# A helical minibinder against a Myxococcia response regulator

A tyrosine projects from a helix of the target, a response regulator transcription factor from Myxococcia, marking one end of a site where nonpolar side chains lie among arginines and lysines.

Target sequence, possibly a single domain: MIARVLVIDDDEYIRRALARSLTHAGFEVTTATGSTPAMELTHLFDLVVCDYNLGSDANGADVVRHFKAQYAGHIYCAVLSGEDDPMTRNECLAAGADDVFVKPASPRELKQRLLAAALELRSVAA

Starting binder, 65 residues: MSEKEKLFDELEEALEEASKEEFKKTLKKAKKAGYGKVLEAAYYMPEVFGNEDIEEEVEELIKKL

Predicted complex (target, then binder):
Amino acid sequence: MIARVLVIDDDEYIRRALARSLTHAGFEVTTATGSTPAMELTHLFDLVVCDYNLGSDANGADVVRHFKAQYAGHIYCAVLSGEDDPMTRNECLAAGADDVFVKPASPRELKQRLLAAALELRSVAA
Amino acid sequence: MSEKEKLFDELEEALEEASKEEFKKTLKKAKKAGYGKVLEAAYYMPEVFGNEDIEEEVEELIKKL
């Protein structure tokens, strides 16, 4: 197990596909259907991958803000956005997002960033 | 079981059988039907084949949407 990843997306197919891909890469994956279910989880995570649009009033930037506050910044958060829009990107970065990917995100690039983040978290903790 | 769900299940089955041909065939069905979320989800699947060729083909299909 490389790291614990929380995948947040309101679309069943995206959640299943991401979970399958990241599990194959060696991550321990937990999924959540939206912002509220994700914020209610009591498990510890190293990494968060969150869709920007979650089908509710709370978006991916709100999720990042929550987890960054809860972990005092000691968690990697990436947001997946359907729009190449500077306003959405800036909102996510201001919330504390470490990366913002425009969908469809390169699976290879996403995994590389997650692996690098996991190594950095492990290095700091040691 | 909806047509969208059946196509997604076919994609997963193609991965389990390691069949590139069935994977691409099902992708084309999903594109023709306009199931964008199935296509988007499929973008994350090809790395399980350990083969970059399918990743490029999926990306090309999605770009043509």

All structures and outcomes here come from prediction, and no experiment confirms them.

The binder's first helix runs past the target's Tyr13, Arg16 and Arg20. Its third helix covers Ile14, Ala17 and the loop following Lys103, and its fourth reaches Arg108. Each candidate carries edits to the parent, the best binder so far.

## Around the target's Tyr13

The first candidate, K4F, replaces a lysine that rests against the target's Tyr13. Relative to the parent, the predicted interaction is much weaker. The model finds no reliable placement for the binder, so contacts cannot say why an aromatic neighbour suits the tyrosine so poorly.

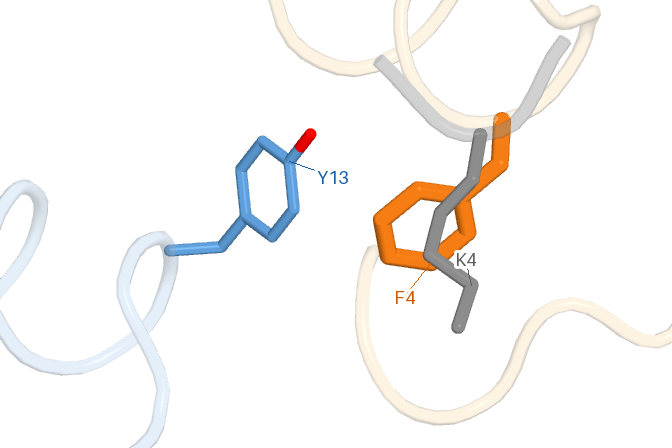
K4F beside Tyr13, with the old side chain gray, the new one orange and target residues blue. In every panel, a dashed line is a polar contact in that particular model; a bond that most other predictions lack is treated as absent in the text.

E40D+A41I changes neighbours in the third helix. Glu40 lies against the target's Ile14 and forms a salt bridge with Lys103, while Ala41 touches Tyr13 and Ile14. Per the model, the pair severely impairs recognition. No dependable complex emerges, and the shorter acid and the bulkier neighbour cannot be judged separately.

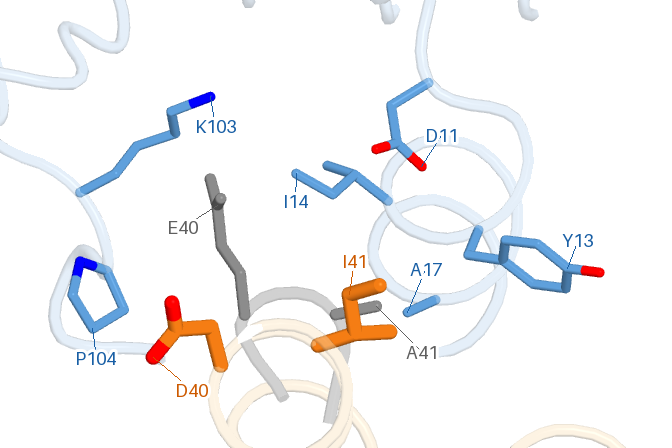
E40D+A41I among the target's Tyr13, Ile14 and Lys103.

K4R revisits the lysine beside Tyr13, keeping its charge. Against the target, it is expected to make a worse binder. Arginine still touches the ring, leaving the loss unexplained, though perhaps neither a guanidinium nor a phenyl group fits as well as lysine's slender chain.

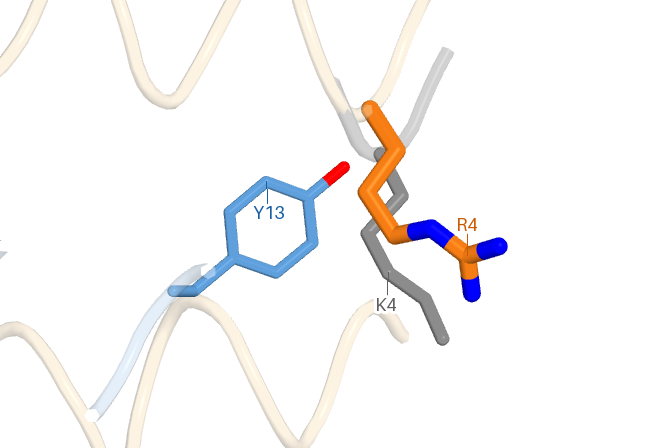
K4R next to the target's Tyr13.

## The third helix and the acids flanking it

M45L swaps the methionine lying over the target's Ala17. The variant is predicted to bind more strongly, and becomes the parent. Leucine keeps that contact and the binder's Val48 gains Arg20 and Ser21, although Leu15 leaves Arg20 and Tyr44 loses its hydrogen bond to Ser21. A less flexible hydrophobe may seat the helix better.

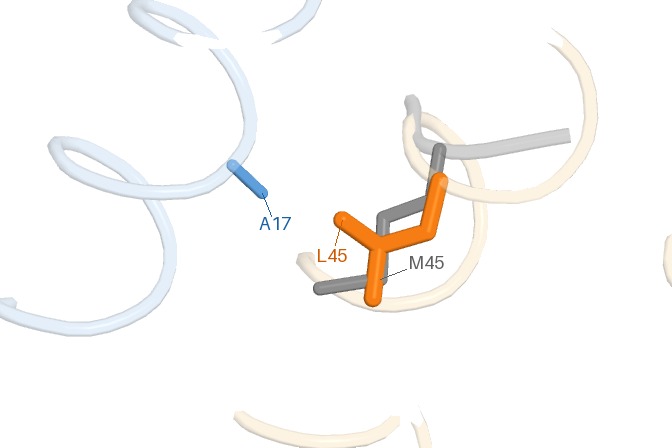
M45L over the target's Ala17.

E40F puts a ring in place of the glutamate that meets Ile14 and Lys103. Engineered into the parent, it loosens predicted binding. Phenylalanine touches Pro104 instead, and the binder's Lys37 pairs with the target's Asp11, but these apparently cannot repay the lost bridge to Lys103.

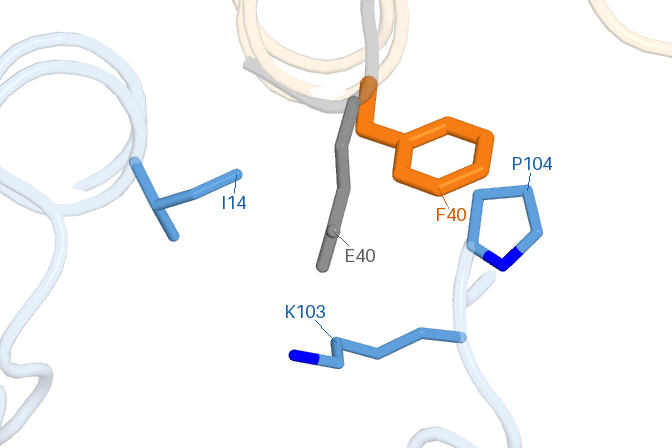
E40F with the target's Ile14, Lys103 and Pro104.

Y44I+F49R removes two aromatics: Tyr44, which sits against the target's Ala17, Leu18 and Pro107, and Phe49, which only grazes Arg20. The computed interaction is far weaker than the parent's, with no trustworthy arrangement of the chains. Isoleucine may underfill the tyrosine's space, or the new arginine may repel Arg20.

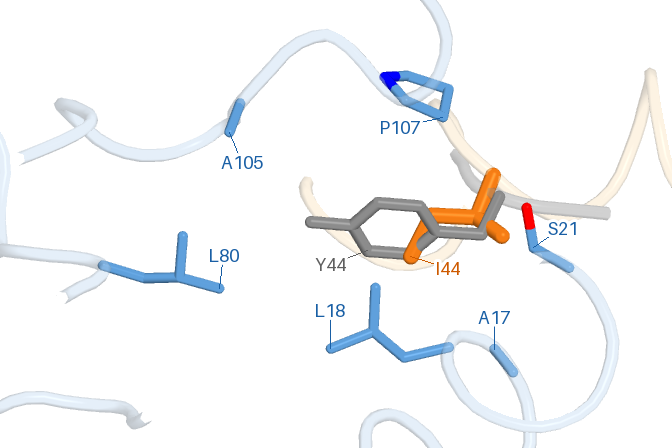
Y44I near the target's Ala17, Leu18 and Pro107.

In the first helix, E12M removes an acid that bridges to the target's Arg16 and Arg20. Per the model, recognition probably stays intact, and the parent is retained. Methionine lies along Arg20, which the binder's Leu45 now also touches, so nonpolar contact may offset the lost charge pairing.

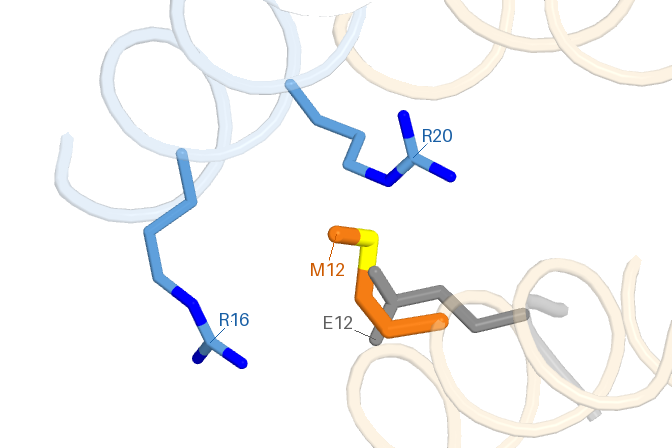
E12M beside the target's Arg16 and Arg20.

E40D, now alone, shortens the acid that reaches Ile14 and Lys103. It makes for a worse predicted binder. Aspartate only brushes Ile14 and forms no bridge to Lys103, suggesting that the charge needs glutamate's extra methylene to reach its partner.

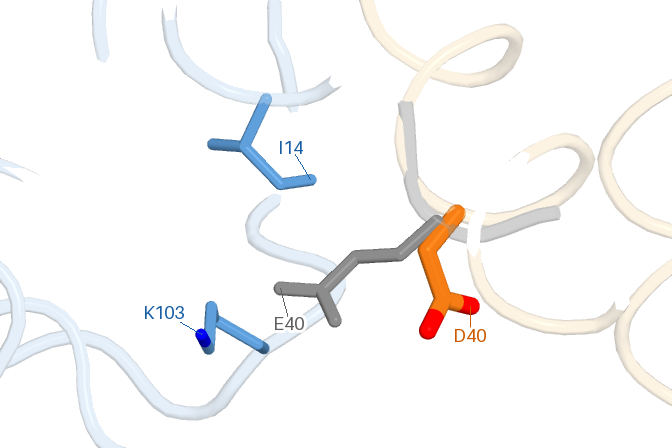
E40D with the target's Ile14 and Lys103.

P46S replaces a third-helix proline that has no consistent contact with the target. This variant is predicted to bind much more strongly, and is carried forward. Serine merely skims Pro107, but the binder's Tyr44 moves from Pro107 to Ile14 and regains its hydrogen bond to Ser21, while Leu15 returns to Arg20. Restoring a backbone amide may let the helix settle, which would make the benefit largely indirect.

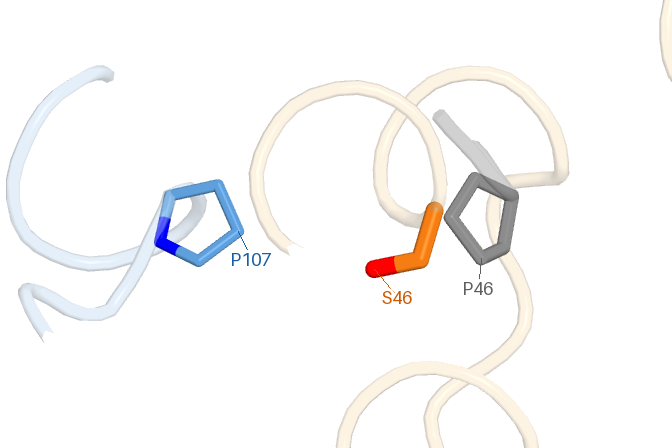
P46S near the target's Pro107.

E40L offers an aliphatic chain where glutamate meets Ile14 and Lys103. Introduced into the new parent, it loosens modelled binding. Leucine touches both residues and Pro104 too, yet cannot form a salt bridge, which is probably what it lacks.

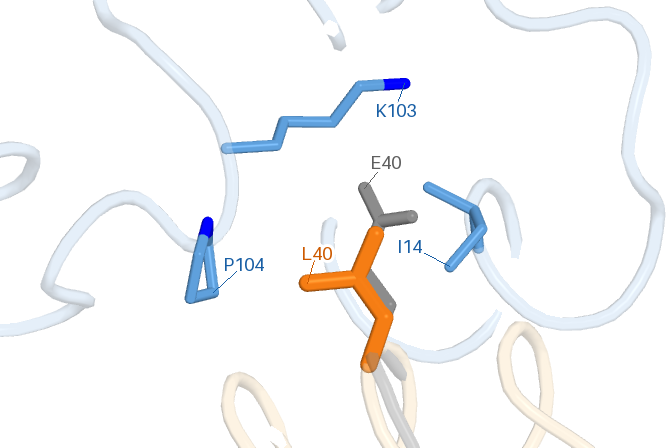
E40L against the target's Ile14, Lys103 and Pro104.

V48I enlarges a valine that contacts the target's Ser21 and His24. Relative to the parent, the predicted interaction is stronger, and the edit is kept. Isoleucine holds those contacts and extends to Arg20, its added carbon plausibly filling space beside the arginine's aliphatic stem.

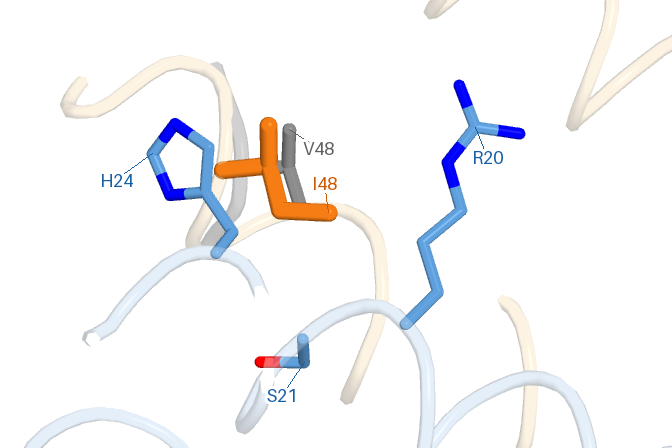
V48I with the target's Arg20, Ser21 and His24.

## The face from Tyr13 to Ser21, and the Lys103 loop

E16D+Y44K alters Glu16, a salt-bridge partner of the target's Arg20, and Tyr44, which covers Ile14, Ala17 and Leu18 and hydrogen-bonds to Ser21. Per the model, recognition is badly impaired, and the binder has no convincing position. I suspect the lysine, which would bring charge into a nonpolar patch, but the edits are not separated.

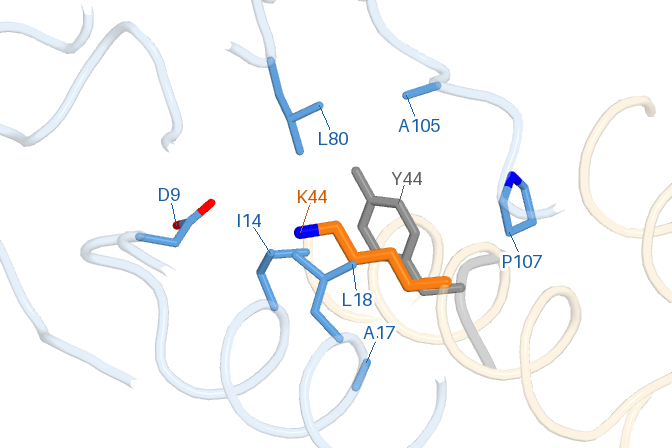
Y44K, laid onto the parent's pose, near the target's Ile14, Ala17 and Leu18.

F8Y+A41P changes Phe8, which touches the target's Tyr13, Arg16 and Ala17, and Ala41, which touches Tyr13. Together they make a much worse predicted binder. The new tyrosine hydrogen-bonds to the backbone of Ala17 and the proline meets Tyr13 and Ile14, but the binder's Glu5 loses its hydrogen bond to Tyr13 and Lys37 leaves Asp11. Proline may distort the helix, though the added hydroxyl could also be responsible.

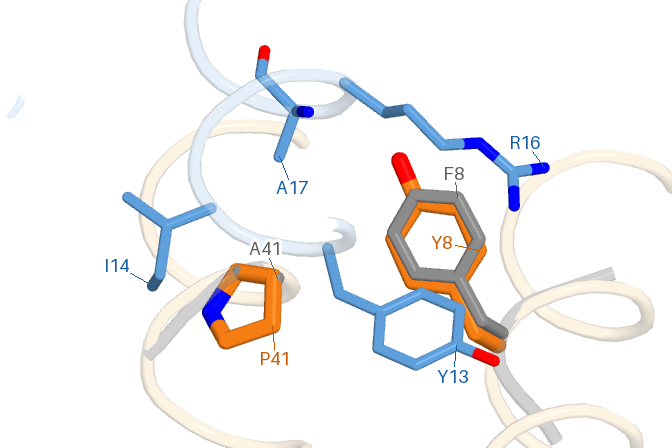
F8Y+A41P with the target's Tyr13, Ile14, Arg16 and Ala17.

E40Y trades the glutamate at Ile14 and Lys103 for a polar aromatic. The variant is expected to bind less strongly. Tyrosine reaches Ile14 and Pro104 but not Lys103, and its hydroxyl seems no substitute for a carboxylate.

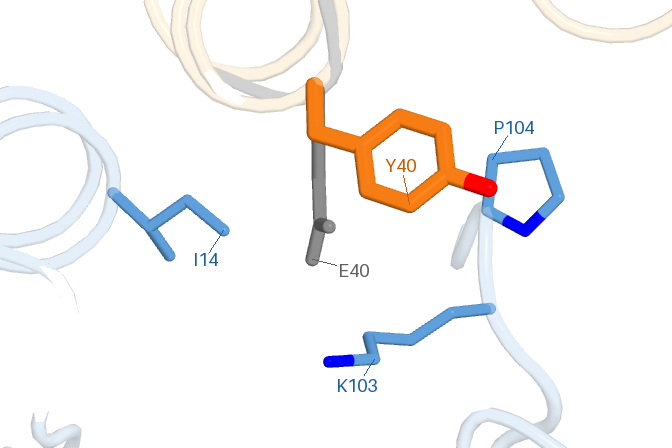
E40Y among the target's Ile14, Lys103 and Pro104.

E40L comes up again, replacing the same Lys103 partner in a parent that now carries Ile48. Modelled binding loosens. Leucine contacts only Ile14 and Pro104 this time, again consistent with a need for the salt bridge.

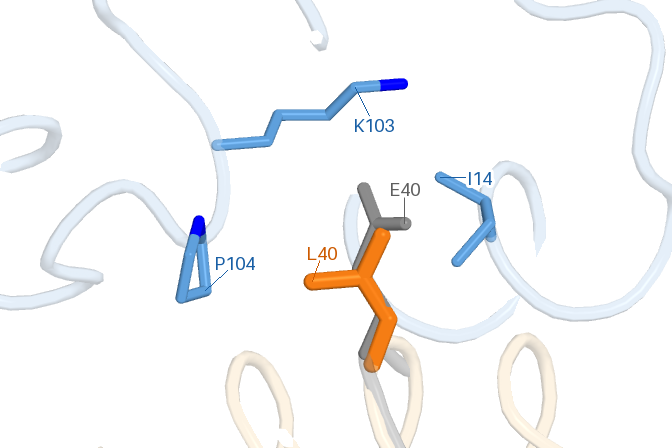
E40L in the Ile48 parent, with the target's Ile14, Lys103 and Pro104.

A41G removes the methyl group that touches Tyr13. The predicted interaction is neither stronger nor weaker, so alanine stays. Glycine lies loosely near Tyr13, Ile14 and Ala17, and the binder's Lys37 gains Ile14. The methyl itself seems to contribute little.

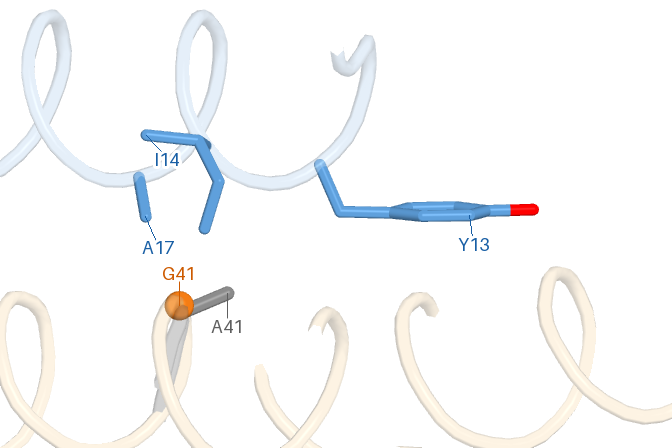
A41G near the target's Tyr13, Ile14 and Ala17.

E40R reverses the charge of the glutamate beside Ile14 and Lys103. Per the model, it probably impairs recognition. Arginine makes only glancing contact with those residues and Pro104, and a likely cost is that a positive group now faces the lysine in place of its partner.

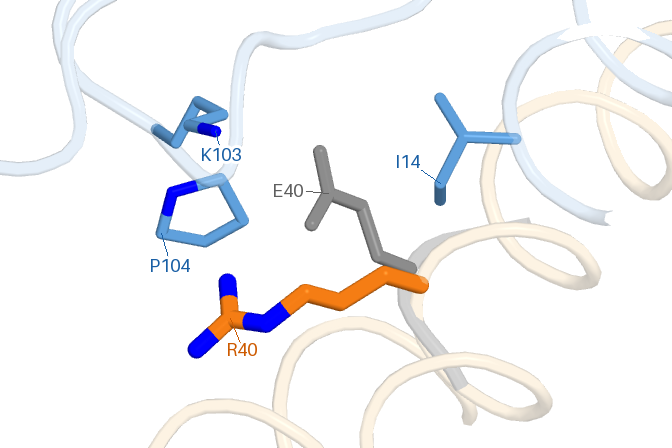
E40R facing the target's Ile14, Lys103 and Pro104.

## The margins of the site

E16D+E47V edits Glu16, paired with the target's Arg20, and Glu47, which touches Pro107 and bridges to Lys111. The combination makes a better predicted binder, and both edits enter the parent. Aspartate keeps the Arg20 bridge, valine keeps Pro107 while giving up Lys111, and the binder's Glu12 adds a backbone hydrogen bond with Arg20. Valine may suit the proline's nonpolar ring, but neither edit can be credited alone. Since Asp16 is tolerated here, lysine looks the likelier cause of the E16D+Y44K result.

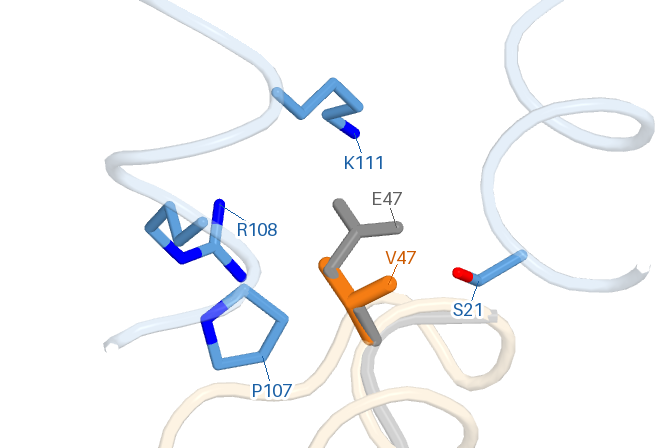
E47V near the target's Pro107, Arg108 and Lys111.

V38L lengthens a valine with no lasting target contact. Engineered into the parent, it roughly preserves predicted binding and is not adopted. Leucine reaches Tyr13, but Glu12 loses its new hydrogen bond and the binder's Glu40 comes near the target's like-charged Asp9, so gains and losses may cancel.

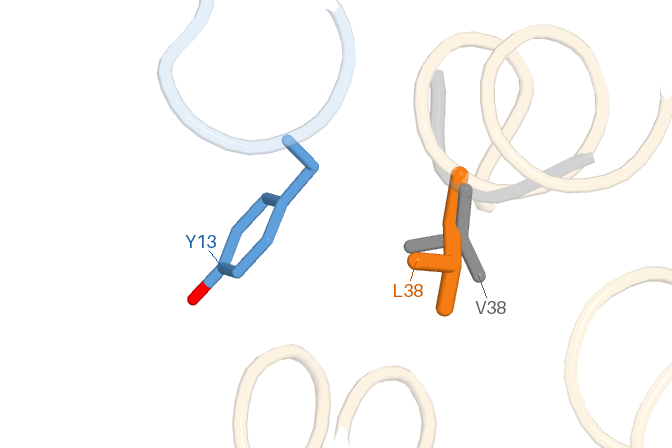
V38L beside the target's Tyr13.

## What the target asks of a binder

The best design carries E16D+M45L+P46S+E47V+V48I and is predicted to bind far more strongly than the starting one, in a confidently modelled complex.

Final sequence: MSEKEKLFDELEEALDEASKEEFKKTLKKAKKAGYGKVLEAAYYLSVIFGNEDIEEEVEELIKKL

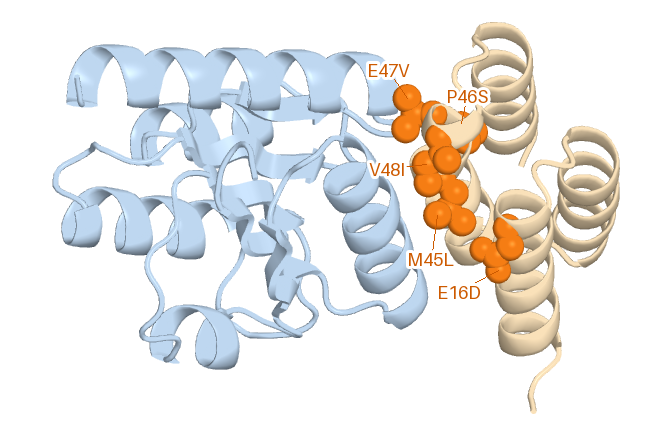
The whole final complex, with the target pale blue, the binder pale orange and the side chains that differ from the start as orange spheres.

The predictions favor a nonpolar centre on the binder's third helix: Tyr44 over the target's Ile14, Ala17 and Leu18, Leu45 on Ala17 and Arg20, and Ile48 along Arg20, Ser21 and His24. They prefer serine to proline at binder position 46 and accept valine at 47, alongside Asp16. Near the target's Tyr13 they favor lysine at position 4, with alanine or glycine at 41.

Around that centre, the model keeps binder acids against target bases: Asp9, Glu12 and Asp16 at Arg16 and Arg20, and Glu52 and Glu55 at Arg108, though Glu12 can give way to methionine. The clearest preference is for Glu40 opposite Lys103, where every replacement loses the salt bridge and lowers predicted binding.

The predictions therefore argue against shortening, neutralizing or reversing that acid, and against phenylalanine or arginine at position 4. Replacing Tyr44, or putting isoleucine or proline at 41, also looks risky, though that evidence comes only from paired edits.